The target is an ABC transporter permease from Flavobacteriales, possibly a single domain of it: MLINKENITSIIPQRAPFVMIDHLLAADETGFRTEFKIASDNLFLENTVLSESALIENIAQTCAAGFGYLNSLEEGGEPKLGFIGAVTQVQVEQAAKENDLIETSVQVLSTFDTIHLVEGTARSNGKVLLTCQMKIVLA

The starting antibody Fv (heavy chain H:, light chain L:, each numbered sequentially) is: VH: QVQLVQSGAEVKKPGASVKVSCKASGYIFTVYLMHWVRQAPGQGLEWMGYIYQILGLIKYNEKFKGKATMTSDTSASTAYMELSSLRSDDTAVYYCARSGYGQNLIAYWGQGTTVTVSS VL: DIVMTQSPSTLSASVGDRVTITCKASQSISNYLAWYQQKPGKAPKLLISDADSLESGVPSRFSGSGSGTEFTLTISSLQPDDFATYFCQQLGHKHVTFGQGTKLEIK

Backbone model:
Amino acid sequence: MLINKENITSIIPQRAPFVMIDHLLAADETGFRTEFKIASDNLFLENTVLSESALIENIAQTCAAGFGYLNSLEEGGEPKLGFIGAVTQVQVEQAAKENDLIETSVQVLSTFDTIHLVEGTARSNGKVLLTCQMKIVLA
Amino acid sequence: QVQLVQSGAEVKKPGASVKVSCKASGYIFTVYLMHWVRQAPGQGLEWMGYIYQILGLIKYNEKFKGKATMTSDTSASTAYMELSSLRSDDTAVYYCARSGYGQNLIAYWGQGTTVTVSS
Amino acid sequence: DIVMTQSPSTLSASVGDRVTITCKASQSISNYLAWYQQKPGKAPKLLISDADSLESGVPSRFSGSGSGTEFTLTISSLQPDDFATYFCQQLGHKHVTFGQGTKLEIK
């Protein structure tokens, strides 16, 4: 575990109730992993079912945490913040529910200047919930 | 540099509808929340809802469900809010407003659009 | 919904006075509170984020404090430009909520 729930807002810009990751488990130049427990008061729950948009946000925040963490190692400076430039190739397999543990992995596919193309996968109990690609622009 | 420019004042009769526009510039339109807030004459601020374009997510205050419809045109960097079945108590200034960097607060406001509903 | 209650509703003060406005949340919101200033006929302007973080361009005579359920906005030495209505705001538990406002008037 690299960053725990208590400290996750030190490496991402989002604040409650928009925080969609609990723990940063792993981060290197090739990819990131996070986990997130869907609490009953989660903003994106409707009738105990998490919207697919929430899984996209979870993947985006996984990118922010991963890039933020790696940047914090280089200079002792503040993490740089990333923006979603595009979301493409969204494939939804099944919904997540209240109290599910979401395990998210991101693979960095390519980098061009300040733009990173990534592929994100959200899972629960080993089953894929959603995959997508994102362009992340680092400030 | 962030600018939100709203459409001009509207005078409507009861039962009509109105669509207020909010043209955004100076930032990536799709990645911040766009809120709508109303202020009736002499009263405080009342949150109507937000749209989060990149996710296609729309959240309404329950009070305005069925009354307000929020949409956007990403290619024109423009948000819209439509009020249906207007009544005199819909008379207010309507603001669009962009979220701050952490998404949990409202940082940049449009100039407001006065909607007057009178017979 | 979280109810935000401001006090006082109206405050009369003179230039140079130190003034304090309070905002109480019906349940804990940690430090996720903002303060806004609104002048007649104008849109609100963000002054303070995260309870105590002063926004760029806001004069240093403004300060915020508090956490949990109770928050204060302080103006250390009131200036003519500060006569306005002040709102607190939170975004938590799915809804944005504003306090009812505090009108700061010249005595």
């Amino acid at each position: 575990m690299l960053i725990n729930k208590e400290n996750i807002t030190s490496i991402i810009p989002q604040r409650a109730p928009f925080v969609m990751i609990d723990h940063l488990l792993a981060a290197d130049e090739t990819g990131f992993r996070t986990e997130f427990k869907i609490a009953s008061d989660n903003l994106f729950l409707e009738n105990t079912v998490l919207s697919e948009s929430a899984l996209i946000e979870n993947i985006a925040q996984t990118c922010a945490a991963g890039f933020g963490y790696l940047n914090s190692l280089e200079e002792g400076g503040e993490p740089k913040l990333g923006f979603i430039g595009a979301v493409t190739q969204v494939q939804v397999e099944q919904a997540a529910k209240e109290n599910d543990l979401i395990e998210t992995s991101v693979q960095v596919l390519s980098t061009f200047d300040t733009i990173h193309l990534v592929e994100g996968t959200a899972r629960s109990n080993g089953k894929v919930l959603l995959t997508c690609q994102m362009k992340i622009v680092l400030a | 540099q962030v600018q939100l420019v709203q459409s001009g004042a509207e005078v409507k009769k009861p039962g009509a509808s109105v669509k207020v526009s909010c043209k955004a510039s100076g930032y990536i339109f799709t990645v911040y929340l766009m809120h709508w807030v109303r202020q009736a004459p002499g009263q405080g601020l009342e949150w109507m809802g937000y749209i989060y374009q990149i996710l296609g997510l729309i959240k309404y205050n329950e009070k305005f469900k069925g009354k307000a419809t929020m949409t956007s045109d990403t290619s024109a960097s423009t948000a819209y809010m439509e009020l249906s079945s207007l009544r005199s108590d819909d008379t207010a200034v309507y603001y669009c407003a962009r979220s701050g960097y952490g998404q949990n607060l409202i940082a940049y406001w449009g100039q407001g659009t006065t909607v007057t509903v009178s017979s | 919904d979280i109810v935000m209650t401001q006090s006082p509703s109206t405050l009369s003060a003179s230039v140079g006075d130190r003034v304090t406005i309070t905002c109480k949340a019906s349940q804990s919101i940690s430090n996720y509170l903002a303060w806004y200033q609104q002048k007649p006929g104008k849109a609100p302007k963000l002054l303070i984020s995260d309870a105590d973080s002063l926004e760029s361009g806001v004069p240093s005579r403004f300060s915020g404090s508090g956490s949990g359920t109770e928050f204060t906005l302080t103006i250390s030495s009131l200036q003519p430009d500060d006569f306005a209505t002040y709102f607190c705001q939170q975004l938590g538990h799915k809804h944005v909520t504003f306090g009812q406002g505090t009108k700061l008037e010249i005595k």

Nothing here is measured: the structures are computed, and every effect on binding reflects how a structure prediction model judges the interface.

## Candidate 1: H:L33F

With H:L33F, predicted binding is weaker, so the starting antibody remains the working design. H:Leu33, in CDR-H1, rests against target Phe18. Phenylalanine could in principle pair with that ring, but the variant cannot be placed on the target with confidence. There may be too little room for the larger side chain.

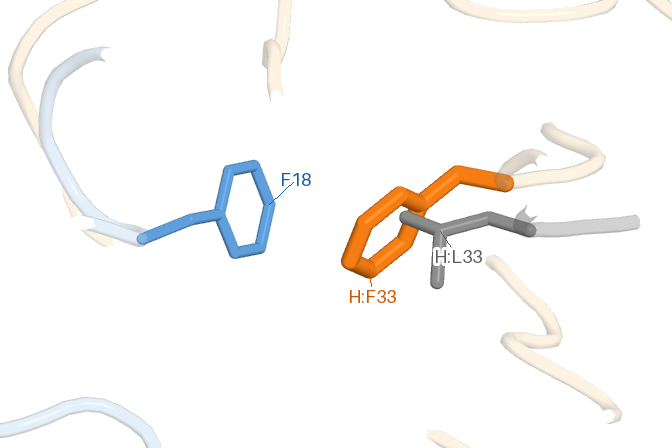
H:L33F beside target Phe18, with the old side chain in gray, the new one in orange and the target in blue. These views use one predicted model apiece and draw its polar contacts as dashes; the text follows the consensus of the predictions, so the two can differ.

## Candidate 2: H:V31Y

H:V31Y outperforms the start in silico and becomes the working design. In CDR-H1, H:Val31 only grazes target Phe83 and Ile84, whereas tyrosine settles against Phe83. Its longer reach and flat aromatic face probably suit this hydrophobic strand.

Elsewhere, H:Lys59 meets target Leu43 and H:Asn104 meets target Phe18. In exchange, H:Tyr52 loses its hydrogen bond to target Glu57, and H:Leu55 stops packing against target Ser53.

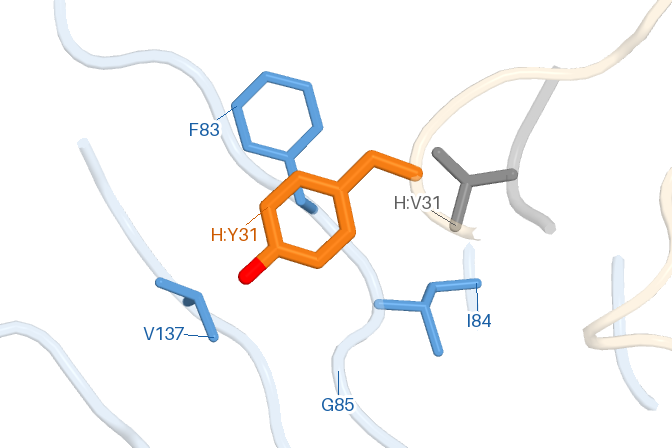
H:V31Y with target Phe83, Ile84, Gly85 and Val137.

## Candidate 3: H:Y50D/H:G56I/H:L57G

The CDR-H2 combination H:Y50D/H:G56I/H:L57G is predicted to be severely damaging and is dropped. In the working design, H:Tyr50 lies against target Phe18, H:Leu57 touches target Phe44 and Ser53, and H:Gly56 has no lasting contact. The variant has no reliable binding mode. Putting a charge beside Phe18 and stripping away the leucine could both spoil hydrophobic packing, while replacing the flexible H:Gly56 could strain the loop. These effects cannot be separated.

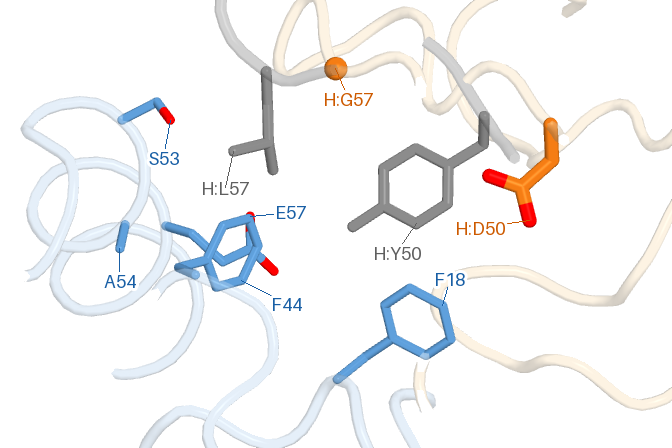
H:L57G and H:Y50D with target Phe18, Phe44, Ser53, Ala54 and Glu57.

## Candidate 4: H:A107D

The predicted effect of H:A107D is positive, and the replacement is kept. Neither alanine nor aspartate at this CDR-H3 position steadily touches the target. Nearby, however, H:Gln103 gains a hydrogen bond to the backbone of target Pro13 and leans on target Arg15. Meanwhile H:Tyr32 leaves target Phe83, H:Tyr101 leaves target Leu81, and H:Leu55 loses its backbone hydrogen bond to target Ser53. The aspartate may act by adjusting the loop's shape, but the contacts give no clear explanation.

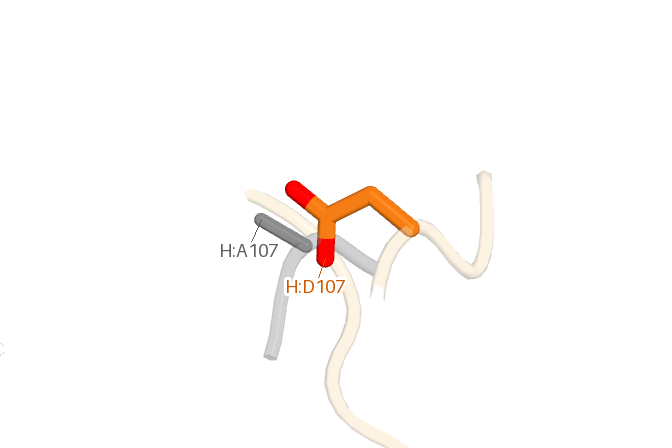
H:A107D, with no target residue near enough to draw.

## Candidate 5: L:K94V

L:K94V makes the modelled interaction much weaker, so the lysine stays. From CDR-L3, L:Lys94 lies along target Asp41 and Leu43. Valine keeps Leu43 and picks up target Pro17, but no longer reaches Asp41. Lysine seems to suit this mixed surface, with a long carbon chain for the leucine and a positive tip near the acid. Short, branched valine supplies only the hydrophobic part.

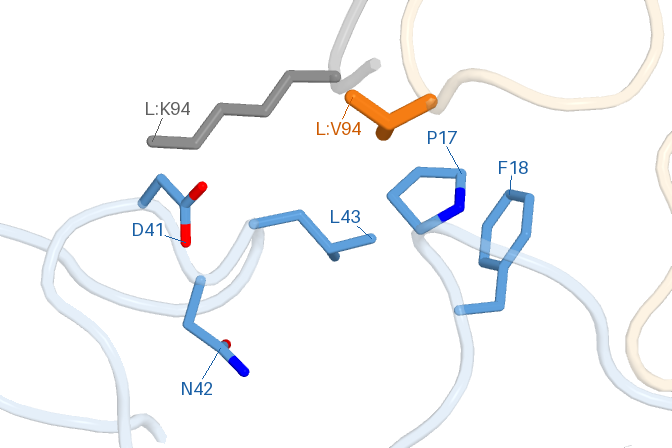
L:K94V with target Pro17, Phe18, Asp41, Asn42 and Leu43.

## Candidate 6: H:Q103V/L:L91W/L:K94W

H:Q103V/L:L91W/L:K94W underperforms badly in silico and is set aside. Beforehand, H:Gln103 hydrogen-bonds to the backbone of target Pro13 and touches Arg15. In CDR-L3, L:Leu91 skims target Ala16 and Pro17, while L:Lys94 contacts target Asp41 and Leu43. Afterwards, no trustworthy complex emerges. Valine cannot make glutamine's side-chain hydrogen bond, and the tryptophans may crowd the interface, though no single replacement can be blamed.

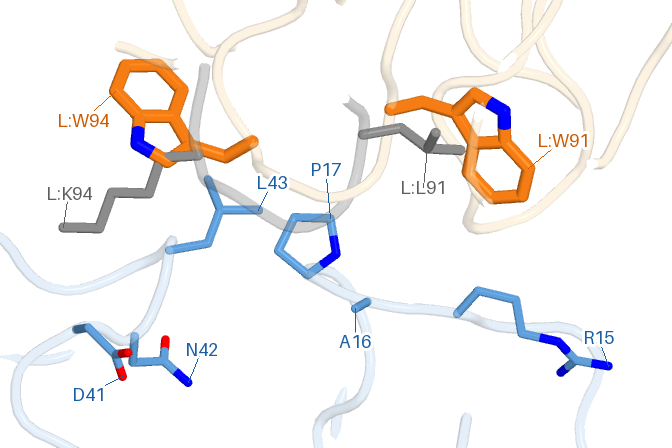
L:K94W and L:L91W with target Arg15 to Pro17 and Asp41 to Leu43.

## Candidate 7: L:H93V/L:K94L

Predicted binding is far weaker with L:H93V/L:K94L, and the working design is unchanged. L:His93 only brushes target Pro17, while its CDR-L3 neighbour L:Lys94 covers target Asp41 and Leu43. With both made hydrophobic, the antibody's position becomes uncertain. Losing the lysine is a plausible cause, given candidate 5, although the histidine replacement may contribute.

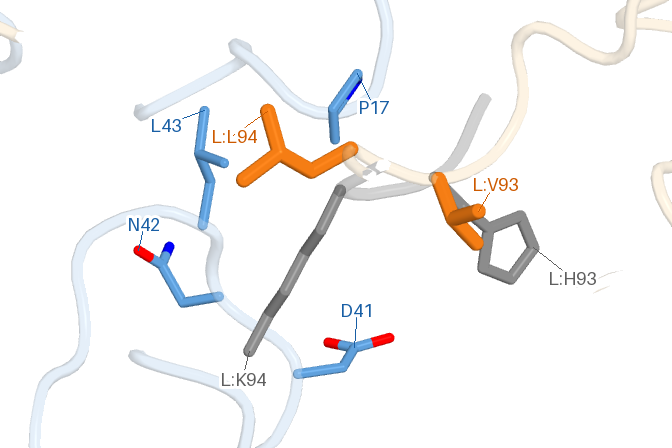
L:K94L and L:H93V laid onto the earlier design's pose, with target Pro17, Asp41, Asn42 and Leu43.

## Candidate 8: H:L33A/H:Q53E/L:H93K

H:L33A/H:Q53E/L:H93K is predicted to be advantageous, and all three replacements carry forward. None adds a direct contact. H:Ala33 gives up leucine's contact with target Phe18, H:Glu53 in CDR-H2 has no steady partner, just as glutamine had none, and L:Lys93 brushes target Pro17 as histidine did.

Around them, H:Leu55 now meets target Phe18 and recovers its backbone hydrogen bond to Ser53, H:Leu57 reaches target Leu43, and H:Tyr101 loses contact with target Phe83. A smaller residue at H:33 may let CDR-H2 settle closer, which would fit the result for phenylalanine there, but the credit belongs to the set.

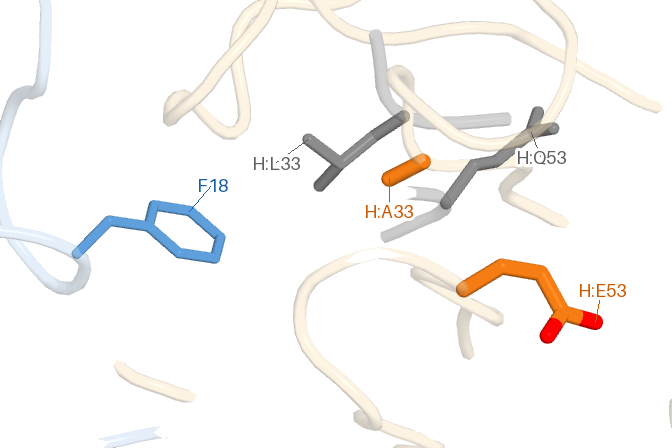
H:L33A and H:Q53E with target Phe18.

## Candidate 9: H:Y31K/L:K94V

For H:Y31K/L:K94V, the predicted effect is strongly negative, and neither replacement is retained. By now H:Tyr31 both lies on target Phe83 and hydrogen-bonds to the backbone of Ile84, while L:Lys94 still contacts target Asp41 and Leu43. The variant finds no convincing placement. L:K94V was already very damaging in silico by itself, so the additional cost of losing the tyrosine is unknown.

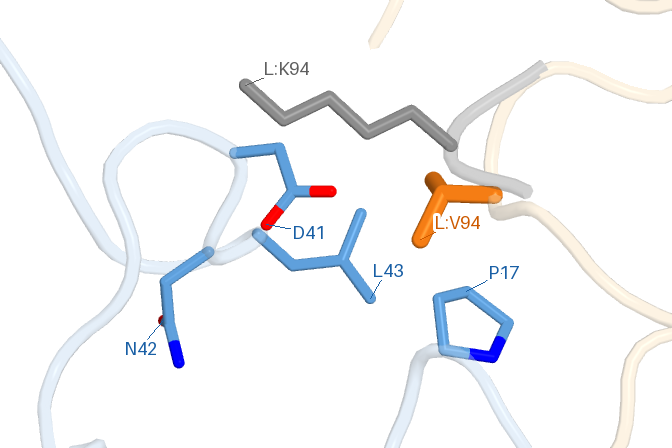
L:K94V superimposed on the earlier design's pose, with target Pro17, Asp41, Asn42 and Leu43.

## Candidate 10: L:S53K/L:L91A

The modelled interaction gets stronger with L:S53K/L:L91A, which becomes the working design. Position L:53, in CDR-L2, has no persistent target contact as either serine or lysine. L:Ala91 touches target Ala16 and Pro17 only lightly, as leucine did. The contacts do not explain the gain, though they suggest that leucine's bulk is dispensable here.

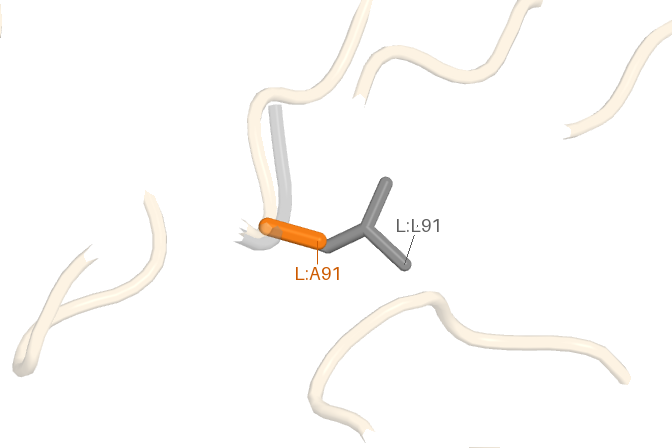
L:L91A, with no target residue close enough to show.

## Candidate 11: H:Y52F

H:Y52F underperforms in silico, so the tyrosine is retained. Either ring at this CDR-H2 position sits against target Phe18. With the hydroxyl gone, H:Leu57 also reaches Phe18, and H:Tyr101 leaves target Pro13 to touch and hydrogen-bond with target Glu57. The hydroxyl may help keep the neighbouring side chains in a more favorable arrangement. Its original hydrogen bond to Glu57 is an unlikely explanation, because the working design already lacks that bond.

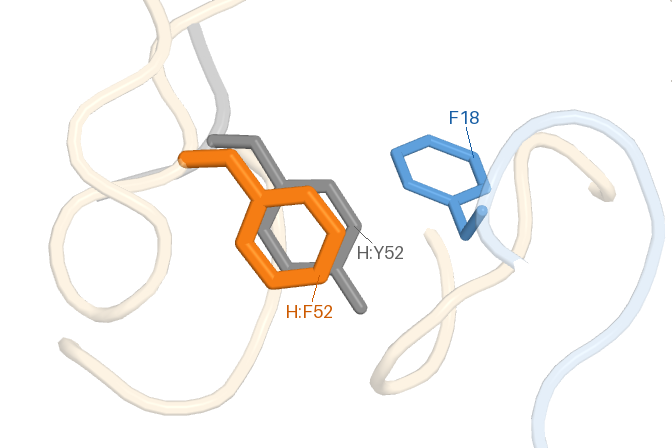
H:Y52F beside target Phe18.

## Candidate 12: L:N31G/L:G92L

L:N31G/L:G92L is predicted to be highly damaging and goes no further. L:Asn31, in CDR-L1, has no stable target contact, and L:Gly92, in CDR-L3, just reaches target Ala16 and Pro17. No dependable pose is found for the variant. Leucine may be too large so near the target loop, or the new glycine may loosen CDR-L1.

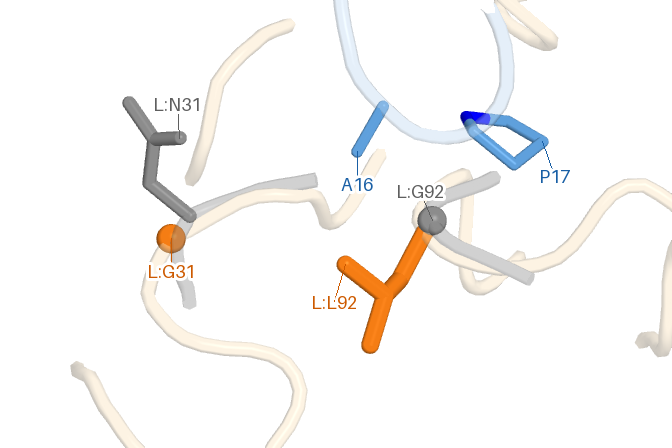
L:G92L and L:N31G laid onto the earlier design's pose, with target Ala16 and Pro17.

## Candidate 13: H:Y52V/H:L57D/L:K93F

With H:Y52V/H:L57D/L:K93F, predicted binding is much weaker, and the working design stands. Before the change, H:Tyr52 meets target Phe18, H:Leu57 nestles against target Leu43 and Phe44, and L:Lys93 grazes target Pro17. Afterwards, the complex is too uncertain to assign contacts. Aspartate is costly to bury against hydrophobic residues, making H:L57D a reasonable suspect, but losing the tyrosine ring or the lysine charge could also matter.

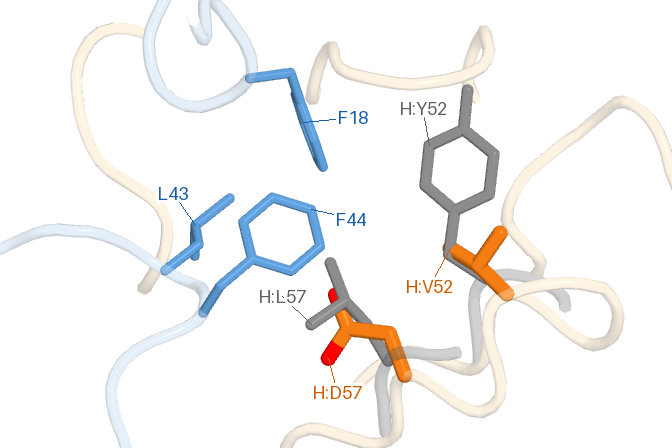
H:L57D and H:Y52V overlaid on the earlier design's pose, with target Phe18, Leu43 and Phe44.

## Candidate 14: H:Q103L

H:Q103L has a large negative predicted effect and is discarded. H:Gln103, in CDR-H3, lies against target Arg15, while the leucine variant cannot be positioned reliably. The two side chains are similar in size, which points to polarity or shape. An amide probably suits the arginine and nearby backbone better than a branched hydrocarbon does.

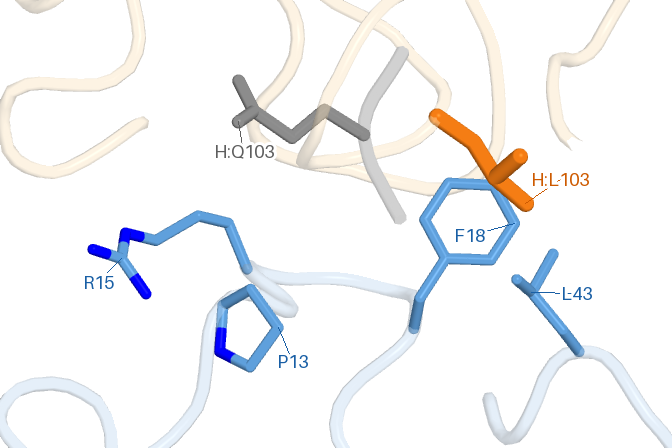
H:Q103L laid onto the earlier design's pose, with target Pro13, Arg15, Phe18 and Leu43.

## Candidate 15: L:Y32E

L:Y32E is predicted to be tolerated, but it brings no clear gain and is not adopted. L:Tyr32, in CDR-L1, rests on target Arg15 and Ala16, whereas glutamate only skims them. Either this packing contributes little, or a negative charge near the arginine makes up for its loss, although no salt bridge appears.

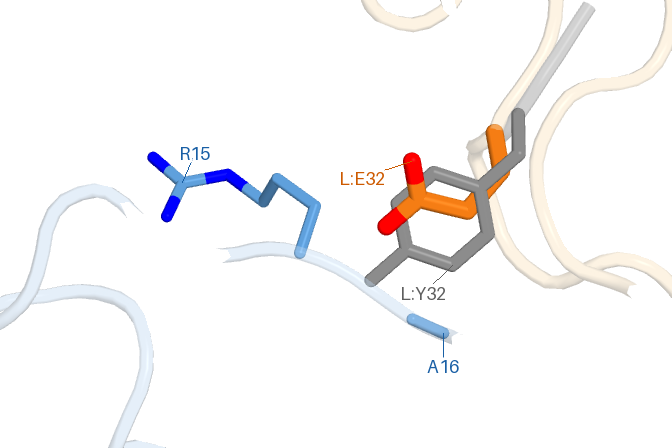
L:Y32E with target Arg15 and Ala16.

## Candidate 16: H:Y50F/L:G92A

H:Y50F/L:G92A outperforms the working design in silico, and both replacements are kept. H:Phe50 preserves tyrosine's contact with target Phe18, and L:Ala92 touches target Ala16 and Pro17 as lightly as glycine did. The new feature is next door, where L:Lys93 forms a salt bridge with target Asp41. Alanine may steady CDR-L3 in a shape that allows this, and phenylalanine may better suit the nonpolar surroundings of Phe18. Neither replacement is tested alone.

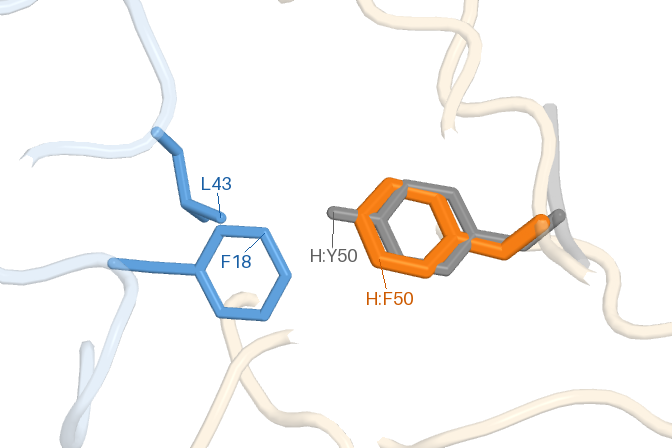
H:Y50F with target Phe18 and Leu43.

## What this target wants from a binder

Candidate 16 is the best design overall, with far stronger predicted binding than the start. It carries H:V31Y/H:L33A/H:Y50F/H:Q53E/H:A107D and L:S53K/L:L91A/L:G92A/L:H93K.

Its sequence is: VH: QVQLVQSGAEVKKPGASVKVSCKASGYIFTYYAMHWVRQAPGQGLEWMGFIYEILGLIKYNEKFKGKATMTSDTSASTAYMELSSLRSDDTAVYYCARSGYGQNLIDYWGQGTTVTVSS VL: DIVMTQSPSTLSASVGDRVTITCKASQSISNYLAWYQQKPGKAPKLLISDADKLESGVPSRFSGSGSGTEFTLTISSLQPDDFATYFCQQAAKKHVTFGQGTKLEIK

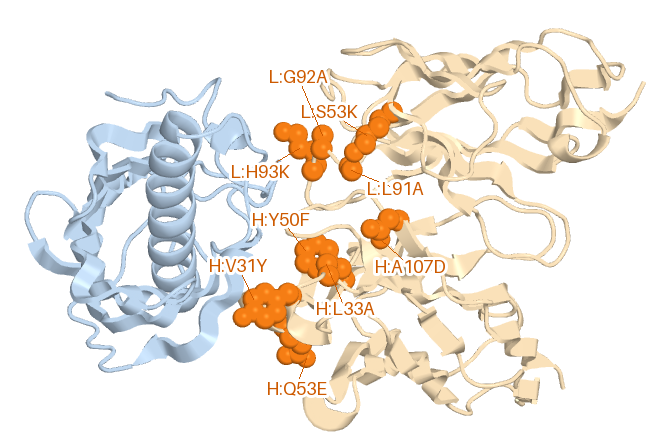
The whole final complex, with the target in pale blue, the binder in pale orange and side chains that differ from the start as orange spheres.

The predictions favor a hydrophobic CDR-H2 covering target Phe18, Leu43 and Phe44. The rings of H:Phe50 and H:Tyr52 meet Phe18, with tyrosine preferred over phenylalanine at H:52. H:Leu55 and H:Leu57 complete the patch, and H:Lys59 hydrogen-bonds to the backbone of Leu43. At target Phe83, they favor tyrosine at H:31, which lies on the ring alongside H:Ile28 and bonds to the backbone of target Ile84.

Around target Arg15, the predictions favor polar glutamine at H:103. Its CDR-H3 neighbours also carry the modelled interface. H:Gly102 pairs backbone to backbone with Arg15, H:Asn104 touches target Pro17 and Phe18, and H:Tyr101 meets target Pro13 and Leu81 while bonding to the backbone of Gly82. Near target Asp41 and Leu43, long, positive side chains are favored, most clearly L:Lys94, with L:Lys93 supplying the salt bridge. Alanine appears to suit H:33, L:91 and L:92, although each arrives together with other replacements.

The predictions argue against phenylalanine at H:33 and against hydrophobic substitutes for H:Gln103 or L:Lys94. On the less certain evidence of combined replacements, they also disfavor aspartate at H:50 or H:57 and bulky side chains at L:91 or L:92.